# A helical minibinder against a putative tick AMP-dependent CoA ligase

The target is a putative AMP-dependent CoA ligase from Ixodidae, possibly a single domain of it: MFYVVDRMKEMIKCMDQQVAPAELEDLLLKHEAVKEVSVAGVPHPEHGEAARAFVVLFNGSSGDESLKTRLLKLVADESSPHKHLHGGLEFVPSIPKSDTGKNLRRALRDAFVKNSVQR

The starting design is a 71-residue minibinder: MSEEARSHVEWILRRYRRDPKASLGPIARFFDEEILERLASQLPEGEERREVAEIIRDFREYVREERRRRQ

Structure prediction before any mutation:
Amino acid sequence: MFYVVDRMKEMIKCMDQQVAPAELEDLLLKHEAVKEVSVAGVPHPEHGEAARAFVVLFNGSSGDESLKTRLLKLVADESSPHKHLHGGLEFVPSIPKSDTGKNLRRALRDAFVKNSVQR
Amino acid sequence: MSEEARSHVEWILRRYRRDPKASLGPIARFFDEEILERLASQLPEGEERREVAEIIRDFREYVREERRRRQ
Repeated sequence: MFYVVDRMKEMIKCMDQQVAPAELEDLLLKHEAVKEVSVAGVPHPEHGEAARAFVVLFNGSSGDESLKTRLLKLVADESSPHKHLHGGLEFVPSIPKSDTGKNLRRALRDAFVKNSVQR
Repeated sequence: MSEEARSHVEWILRRYRRDPKASLGPIARFFDEEILERLASQLPEGEERREVAEIIRDFREYVREERRRRQ
């Protein structure tokens, strides 16, 4: 099994086990509706940290609860429990990128936390 | 305060109470000073609000020290 592990600080620690964001991103990219995805760790009340997916859909695909459920199940069916999306999944218009084109997973996590506090 | 904001406060306090110094790295991974201040302002006067204020003071020192180590 080949997985690109970018950096240790990008690893997600869920249920005291390491989760590589790229592994979950690759699984989600298998779905025909998914144009782009980034997975980031978010704080989780029970597990400490958990994976959350931020998904960009192709035009013509609807980001409804049915699709969300199917994507969550896709990950759950293909991975061990600590790799499940316990942090959830949301549809976003775009994935923030650095000046060099890298996914800014920290920016996604920061936005998630800020939005949850502002409401 | 929202359910999500309450959950963040509980996450923060659980870690801080267990080991105040060791908690600051994990807290800084997910929260910045602005978010911590906002959470504090949403708490009613009482023990939790005072604890979060204490955390914010410790957090400011932690961030200053991390900044010195990097540059």

The site on the target includes a stretch of strand and loop, with Gly41, Val42, Pro43, His44, Pro45, Glu46, Gly48 and Glu49. Beside it runs a helix bearing Arg109, Val113, Lys114, Ser116 and Val117, while Lys9 and Met11 lie at one edge.

Nothing here is measured in a lab: structures are computed, and each effect is judged by how a prediction model scores the interface. Every mutation is in the binder, and every mutant is built on and compared with the current lead, the best design so far. At first that is the starting design, which the model cannot place on the target with confidence.

## Helix 1 and the turn after helix 2

The first mutant, p.Glu4His + p.Phe31Ser, is expected to be a weaker binder. It removes a negative charge from helix 1 and replaces an aromatic ring in the loop after helix 2 with a small polar group. Neither design has a dependable placement, so contacts cannot explain the drop.

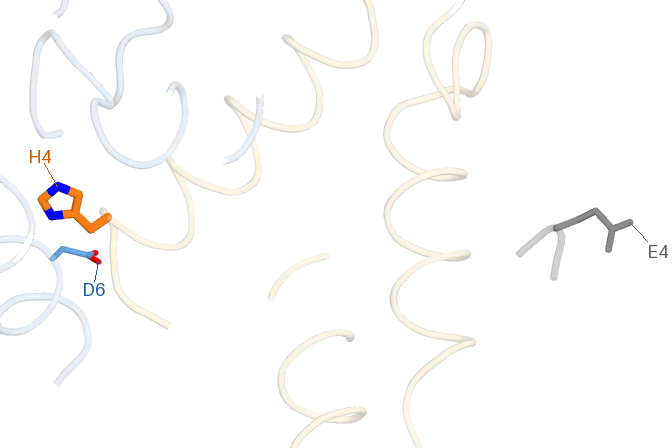
p.Glu4His near target Asp6, with the old binder laid onto the new pose, the old side chain in gray, the new one in orange and target residues in blue. Dashes in these pictures mark polar contacts in a single prediction; the text goes by what most predictions agree on, which may be fewer bonds.

With p.Arg29Met, predicted binding is essentially unchanged. A flexible hydrophobic side chain replaces a positive one in helix 2, but the binding mode remains uncertain, and the current lead stays.

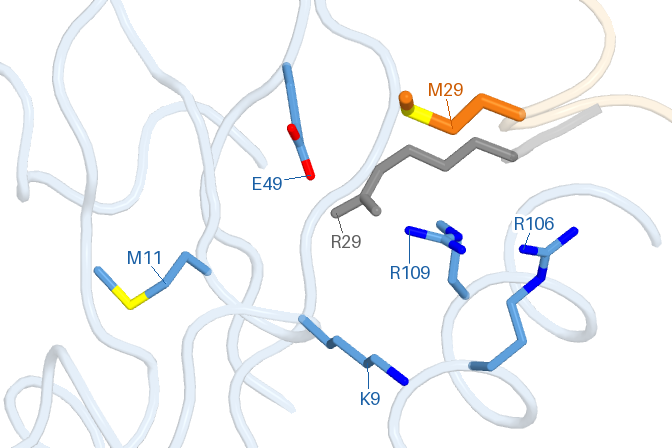
p.Arg29Met with target Lys9, Met11, Glu49, Arg106 and Arg109.

The mutant p.Arg29His + p.Asp32Leu + p.Glu34Leu is inferior by the score. It removes three charges between helix 2 and the start of helix 3 and adds two leucines. The extra hydrophobic surface brings no reliable docking, and the cost cannot be assigned to any one mutation.

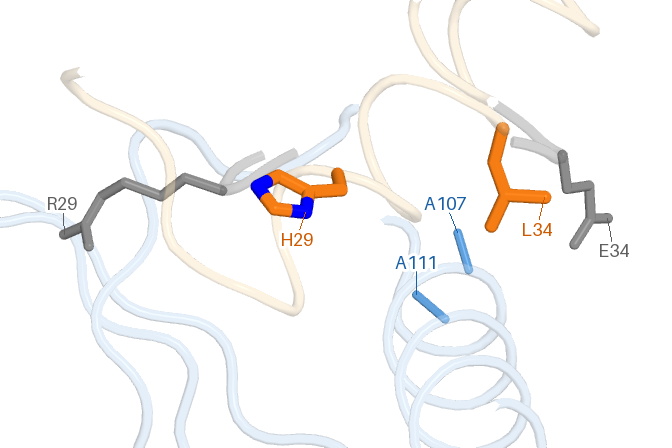
p.Arg29His and p.Glu34Leu near target Ala107 and Ala111, with the old binder laid onto the new pose.

Next, p.Trp11Tyr is predicted to boost binding greatly, and it becomes the current lead. The binder now takes a defined position, with Tyr11 of helix 1 lying against target Pro43, Pro45 and Gly48. Proline rings and a glycine backbone offer good surfaces for an aromatic ring. Tyrosine may fit this shallow patch better than the bulkier tryptophan, though the old side chain has no trustworthy contacts for comparison.

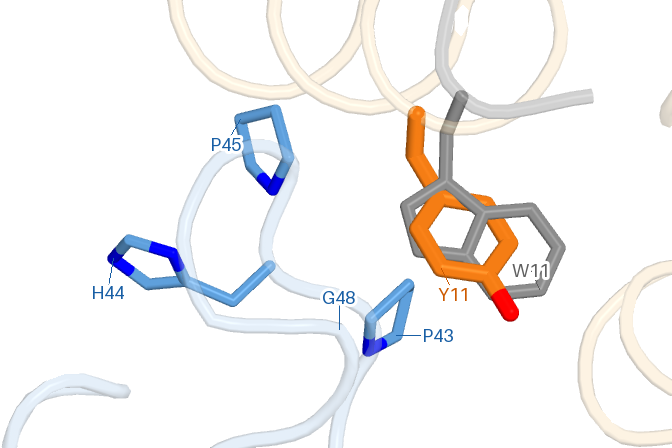
p.Trp11Tyr with target Pro43, His44, Pro45 and Gly48.

## The face toward target Pro43 and Val117

For p.Glu10Asp + p.Arg29Glu + p.Phe30Leu, the predicted effect is strongly negative. In the current lead, binder Glu10 rests against target Pro45, and binder Arg29 forms a salt bridge with target Glu49 despite lying near target Arg109. Binder Phe30 touches target Val42, Pro43, Glu49 and Arg109. The mutant shortens the first side chain, reverses the charge of the second and removes the ring of the third. Its placement becomes uncertain, and any of the three could be responsible.

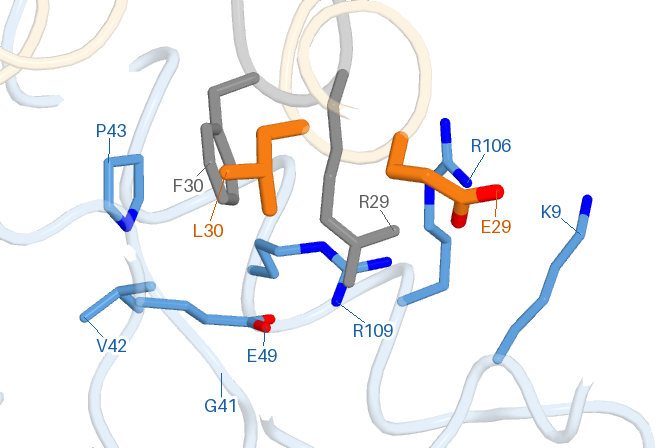
p.Phe30Leu and p.Arg29Glu with target Lys9, Val42, Pro43, Glu49 and Arg109.

Predicted binding is much weaker with p.His8Arg + p.Phe30Trp, which also loses the defined pose. Binder His8 in helix 1 touches target Phe112 and hydrogen-bonds to target Ser116, and the longer, charged arginine may not reproduce that geometry. Tryptophan keeps position 30 aromatic but could be too large for the space beside target Pro43. The two effects cannot be separated.

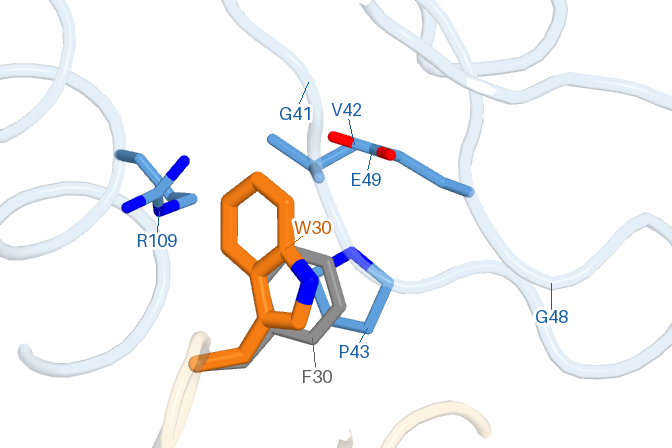
p.Phe30Trp with target Val42, Pro43, Glu49 and Arg109, the mutant laid onto the earlier design's pose.

The mutant p.Phe31Leu + p.Leu39Ala + p.Gln42Ser is expected to be a far weaker binder. In the current lead, Phe31 spans target Pro43 and Val113. On binder helix 3, Leu39 leans on target Val117, and Gln42 hydrogen-bonds to that valine's backbone. All three replacements are smaller, so lost reach and hydrophobic coverage plausibly explain why the model no longer settles on a pose.

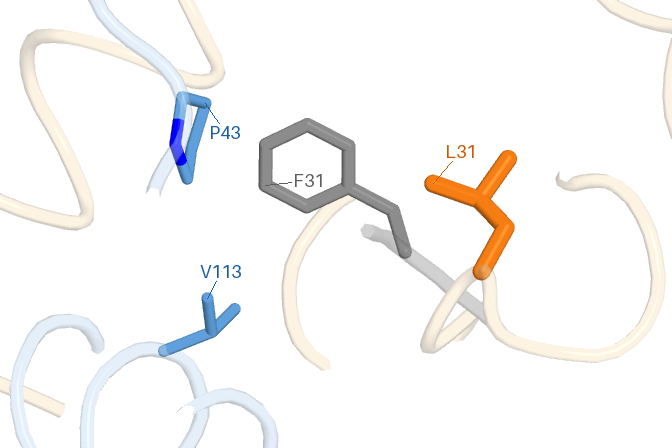
p.Phe31Leu with target Pro43 and Val113, the mutant laid onto the earlier design's pose.

The pair p.Gly25Ala + p.Ile35Val is superior by the score and is carried forward. Position 25 in helix 2 has no consistent contact with the target before or after. Binder Val35 in helix 3 meets target Val113, Lys114 and Val117, just as isoleucine does. The contacts therefore leave the gain unexplained. Alanine may steady the helix, or valine may fit more neatly, but neither is tested alone.

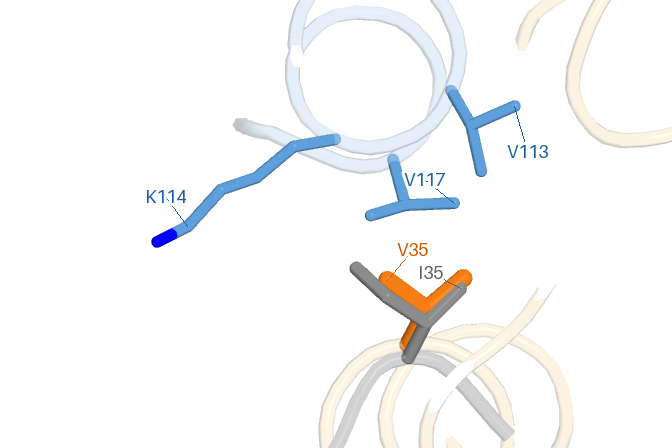
p.Ile35Val with target Val113, Lys114 and Val117.

## The central loop and its flanking helices

The single mutation p.Asp32Thr is predicted to diminish binding sharply. Neither side chain at this loop position makes lasting contact with the target, so the cause is probably indirect. Aspartate often caps the start of a helix, and here it may help orient helix 3 and neighboring Phe31 in a way that threonine does not.

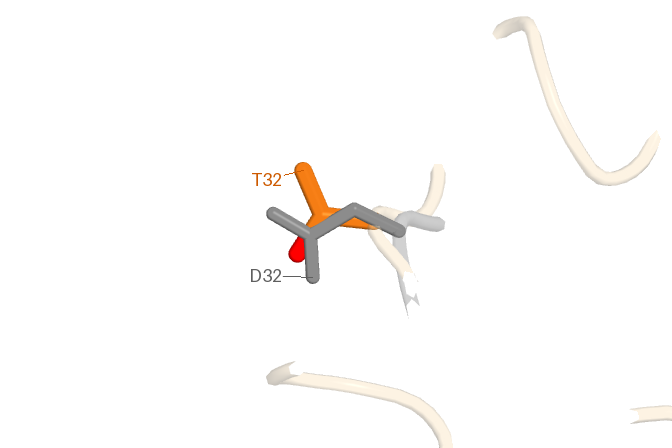
p.Asp32Thr, with no target residue close enough to be drawn.

By the score, p.Glu10Gln + p.Phe30Leu + p.Phe31Tyr is far inferior, and its docking is unreliable. It neutralizes the side chain beside target Pro45, takes the ring away from the hollow by target Val42, and adds a hydroxyl to the ring between target Pro43 and Val113. It shares p.Phe30Leu with an earlier large loss, which raises suspicion without isolating the cause.

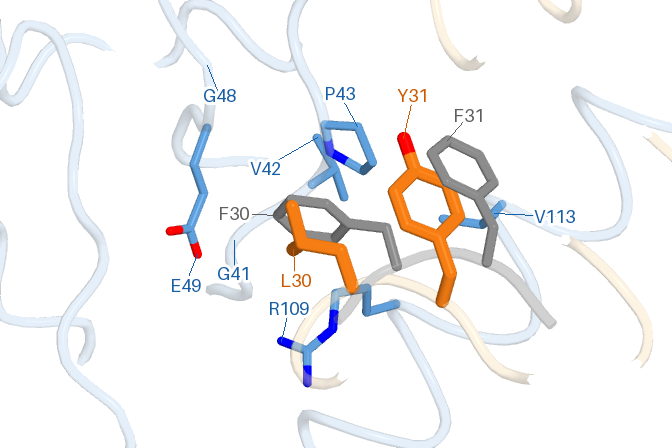
p.Phe30Leu and p.Phe31Tyr with target Val42, Pro43, Glu49, Arg109 and Val113.

With p.Pro26Arg + p.Asp32Thr + p.Val52Leu, predicted binding is much weaker. These positions, in helix 2, the loop and helix 4, have no regular target contacts in either design. Since p.Asp32Thr causes a large loss by itself, the result says little about the other two.

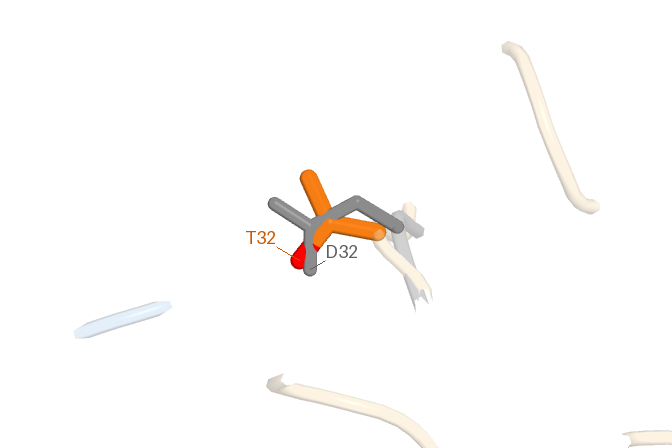
p.Asp32Thr in this mutant, with no target residue near enough to show.

The predicted effect of p.Arg15Glu + p.Arg38Glu is about neutral, and the current lead is kept. Binder Arg15 in helix 1 only grazes target Gly48, and glutamate gives up that contact. In helix 3, Glu38 stays against target Val117 and adds a salt bridge to target Arg119. An exposed ion pair may be worth little, or the two mutations may offset each other.

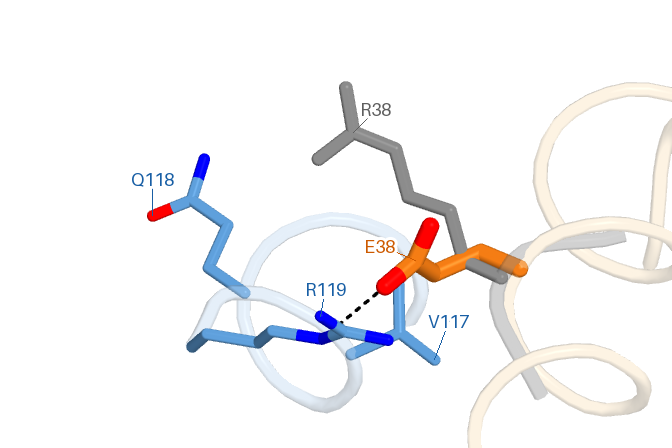
p.Arg38Glu with target Val117, Gln118 and Arg119.

On its own, p.Phe30Leu is expected to give a much weaker binder. The ring's contacts with target Val42, Pro43, Glu49 and Arg109 give way to an uncertain placement. Leucine is hydrophobic too, so the inference is that this hollow needs the size and flat shape of phenylalanine. This mutation could account for both earlier losses that include it.

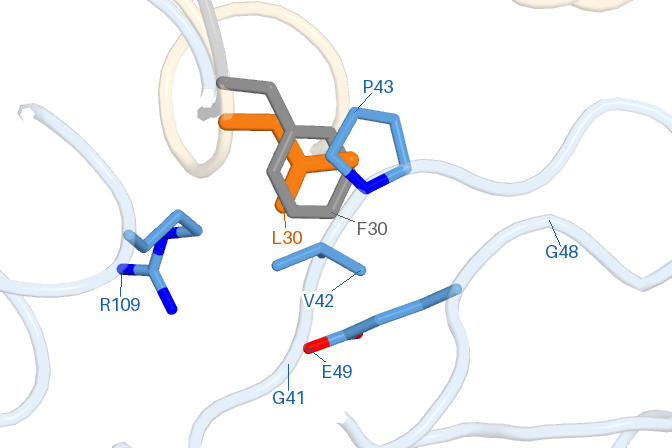
p.Phe30Leu with target Val42, Pro43, Glu49 and Arg109.

For p.Met1Pro + p.Phe31Tyr + p.Arg38Glu, predicted binding is stronger, and this mutant becomes the current lead. Position 1 stays clear of the target. Binder Tyr31 keeps the contacts with target Pro43 and Val113, and Glu38 keeps the one with target Val117, this time without a salt bridge.

The contact changes lie elsewhere. Binder His8 gains target Val113 and Val117, and binder Arg29 gains a hydrogen bond to the backbone of target Lys9. Binder Glu4 and His8 leave target Phe112, and binder Ser2 loses its hydrogen bond to the backbone of target Ser116. Helix 1 seems to settle differently, but no single mutation can take the credit.

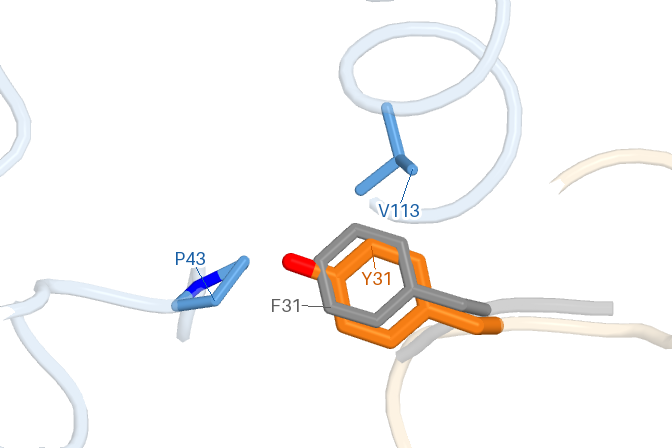
p.Phe31Tyr with target Pro43 and Val113.

## Around the rim of the interface

The mutation p.Val63Leu leaves predicted binding about level and is not adopted. This helix 4 position does not engage the target with either side chain, consistent with tolerance for a modest hydrophobic swap.

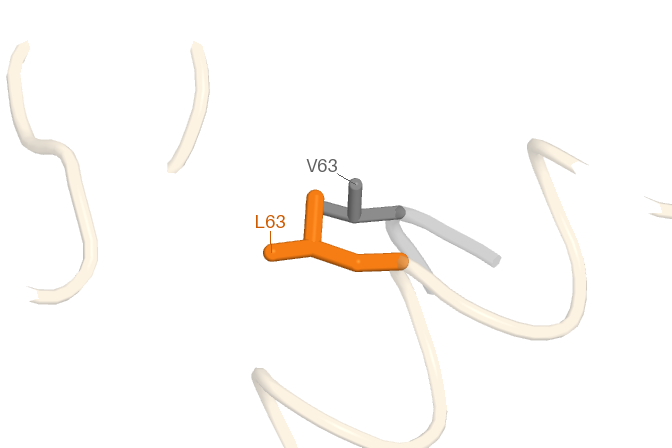
p.Val63Leu, with no target residue within drawing range.

The predicted effect of p.Pro26Arg alone is strongly negative. Binder Pro26 has no stable target contact, whereas arginine brings a positive charge close to target Lys13. Repulsion may contribute, although that approach is absent from the earlier mutant carrying Arg26. Losing proline's constraint on the shape of helix 2 would fit both cases.

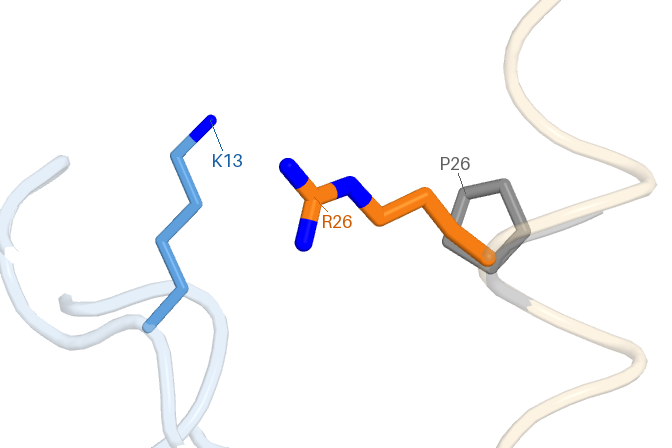
p.Pro26Arg with target Lys13.

The mutant p.Phe30Met + p.Tyr31Gln + p.Leu39His is predicted to diminish binding heavily, and it cannot be docked with confidence. It removes both binder rings around target Pro43 and puts a more polar side chain where leucine covers target Val117. Lost nonpolar packing is a likely cause, though the individual shares are unknown.

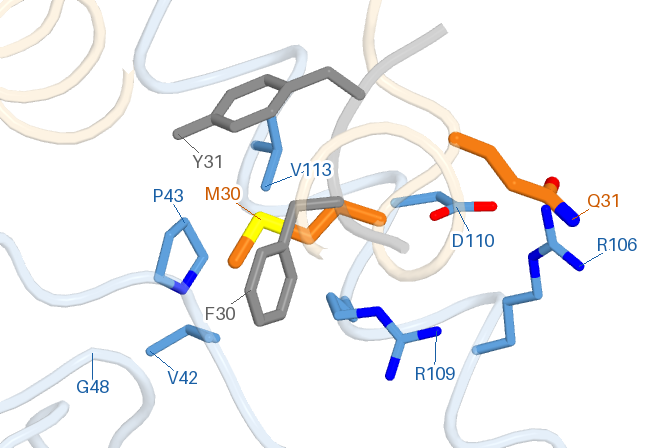
p.Phe30Met and p.Tyr31Gln with target Val42, Pro43, Arg109 and Val113, the mutant laid onto the earlier design's pose.

With p.Arg15Glu + p.Pro26Arg + p.Ala40Leu, predicted binding is far weaker and the placement is uncertain. In the current lead, Arg15 just brushes target Gly48, while Pro26 and helix 3's Ala40 make no persistent contact. The known cost of p.Pro26Arg may be explanation enough.

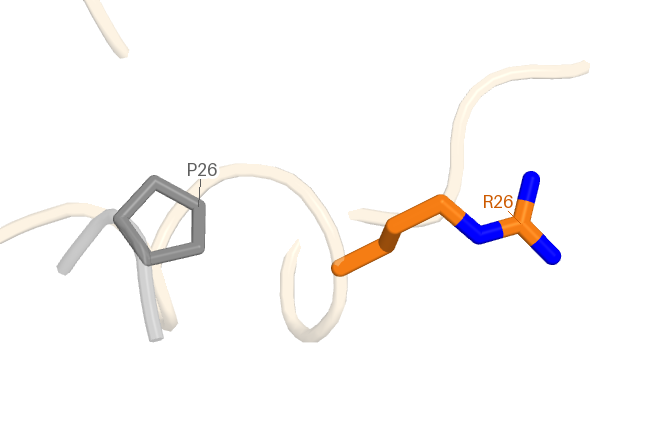
p.Pro26Arg with the mutant laid onto the earlier design's pose and no target residue close enough to be drawn.

## The design and its site

The best design carries p.Met1Pro + p.Trp11Tyr + p.Gly25Ala + p.Phe31Tyr + p.Ile35Val + p.Arg38Glu. Its modelled interface is confident, and it is expected to be a far stronger binder than the starting design.

Its sequence is: PSEEARSHVEYILRRYRRDPKASLAPIARFYDEEVLEELASQLPEGEERREVAEIIRDFREYVREERRRRQ

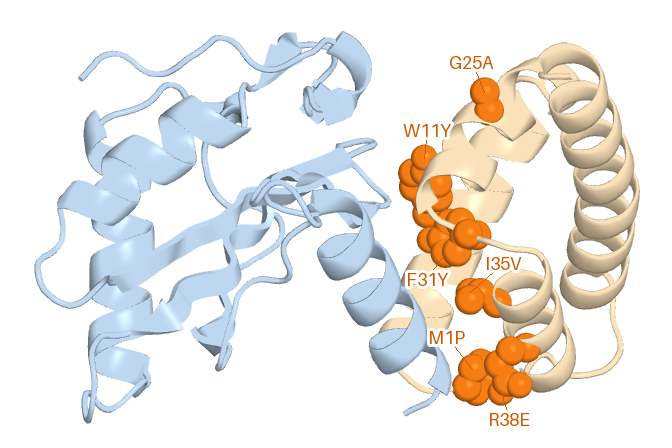
The whole final complex, with the target in pale blue, the binder in pale orange and the side chains that differ from the start as orange spheres.

The predictions favor a cluster of aromatic rings around target Pro43. The firmest evidence is for tyrosine over tryptophan at binder position 11, facing target Pro43, Pro45 and Gly48, and for phenylalanine over leucine at 30. Position 31 accommodates tyrosine or phenylalanine between target Pro43 and Val113.

Along the target helix, the favored design covers Val117 with binder His8, Val35, Glu38 and Leu39. Hydrogen bonds run from binder His8 to target Ser116, from binder Gln42 to the backbone of target Val117, and from binder Arg14 to the backbone of target Pro45. Binder Arg29 pairs with target Glu49 and bonds to the backbone of target Lys9 and Met11. These contacts are sensible to keep, though their individual worth is not established.

The predictions argue against non-aromatic residues at binder position 30 and, less directly, against smaller or non-aromatic ones at 31 and smaller or polar ones at 39. They also favor keeping binder Pro26 and Asp32: neither holds the target directly, yet arginine at 26 or threonine at 32 is each enough to cause a large loss in predicted binding.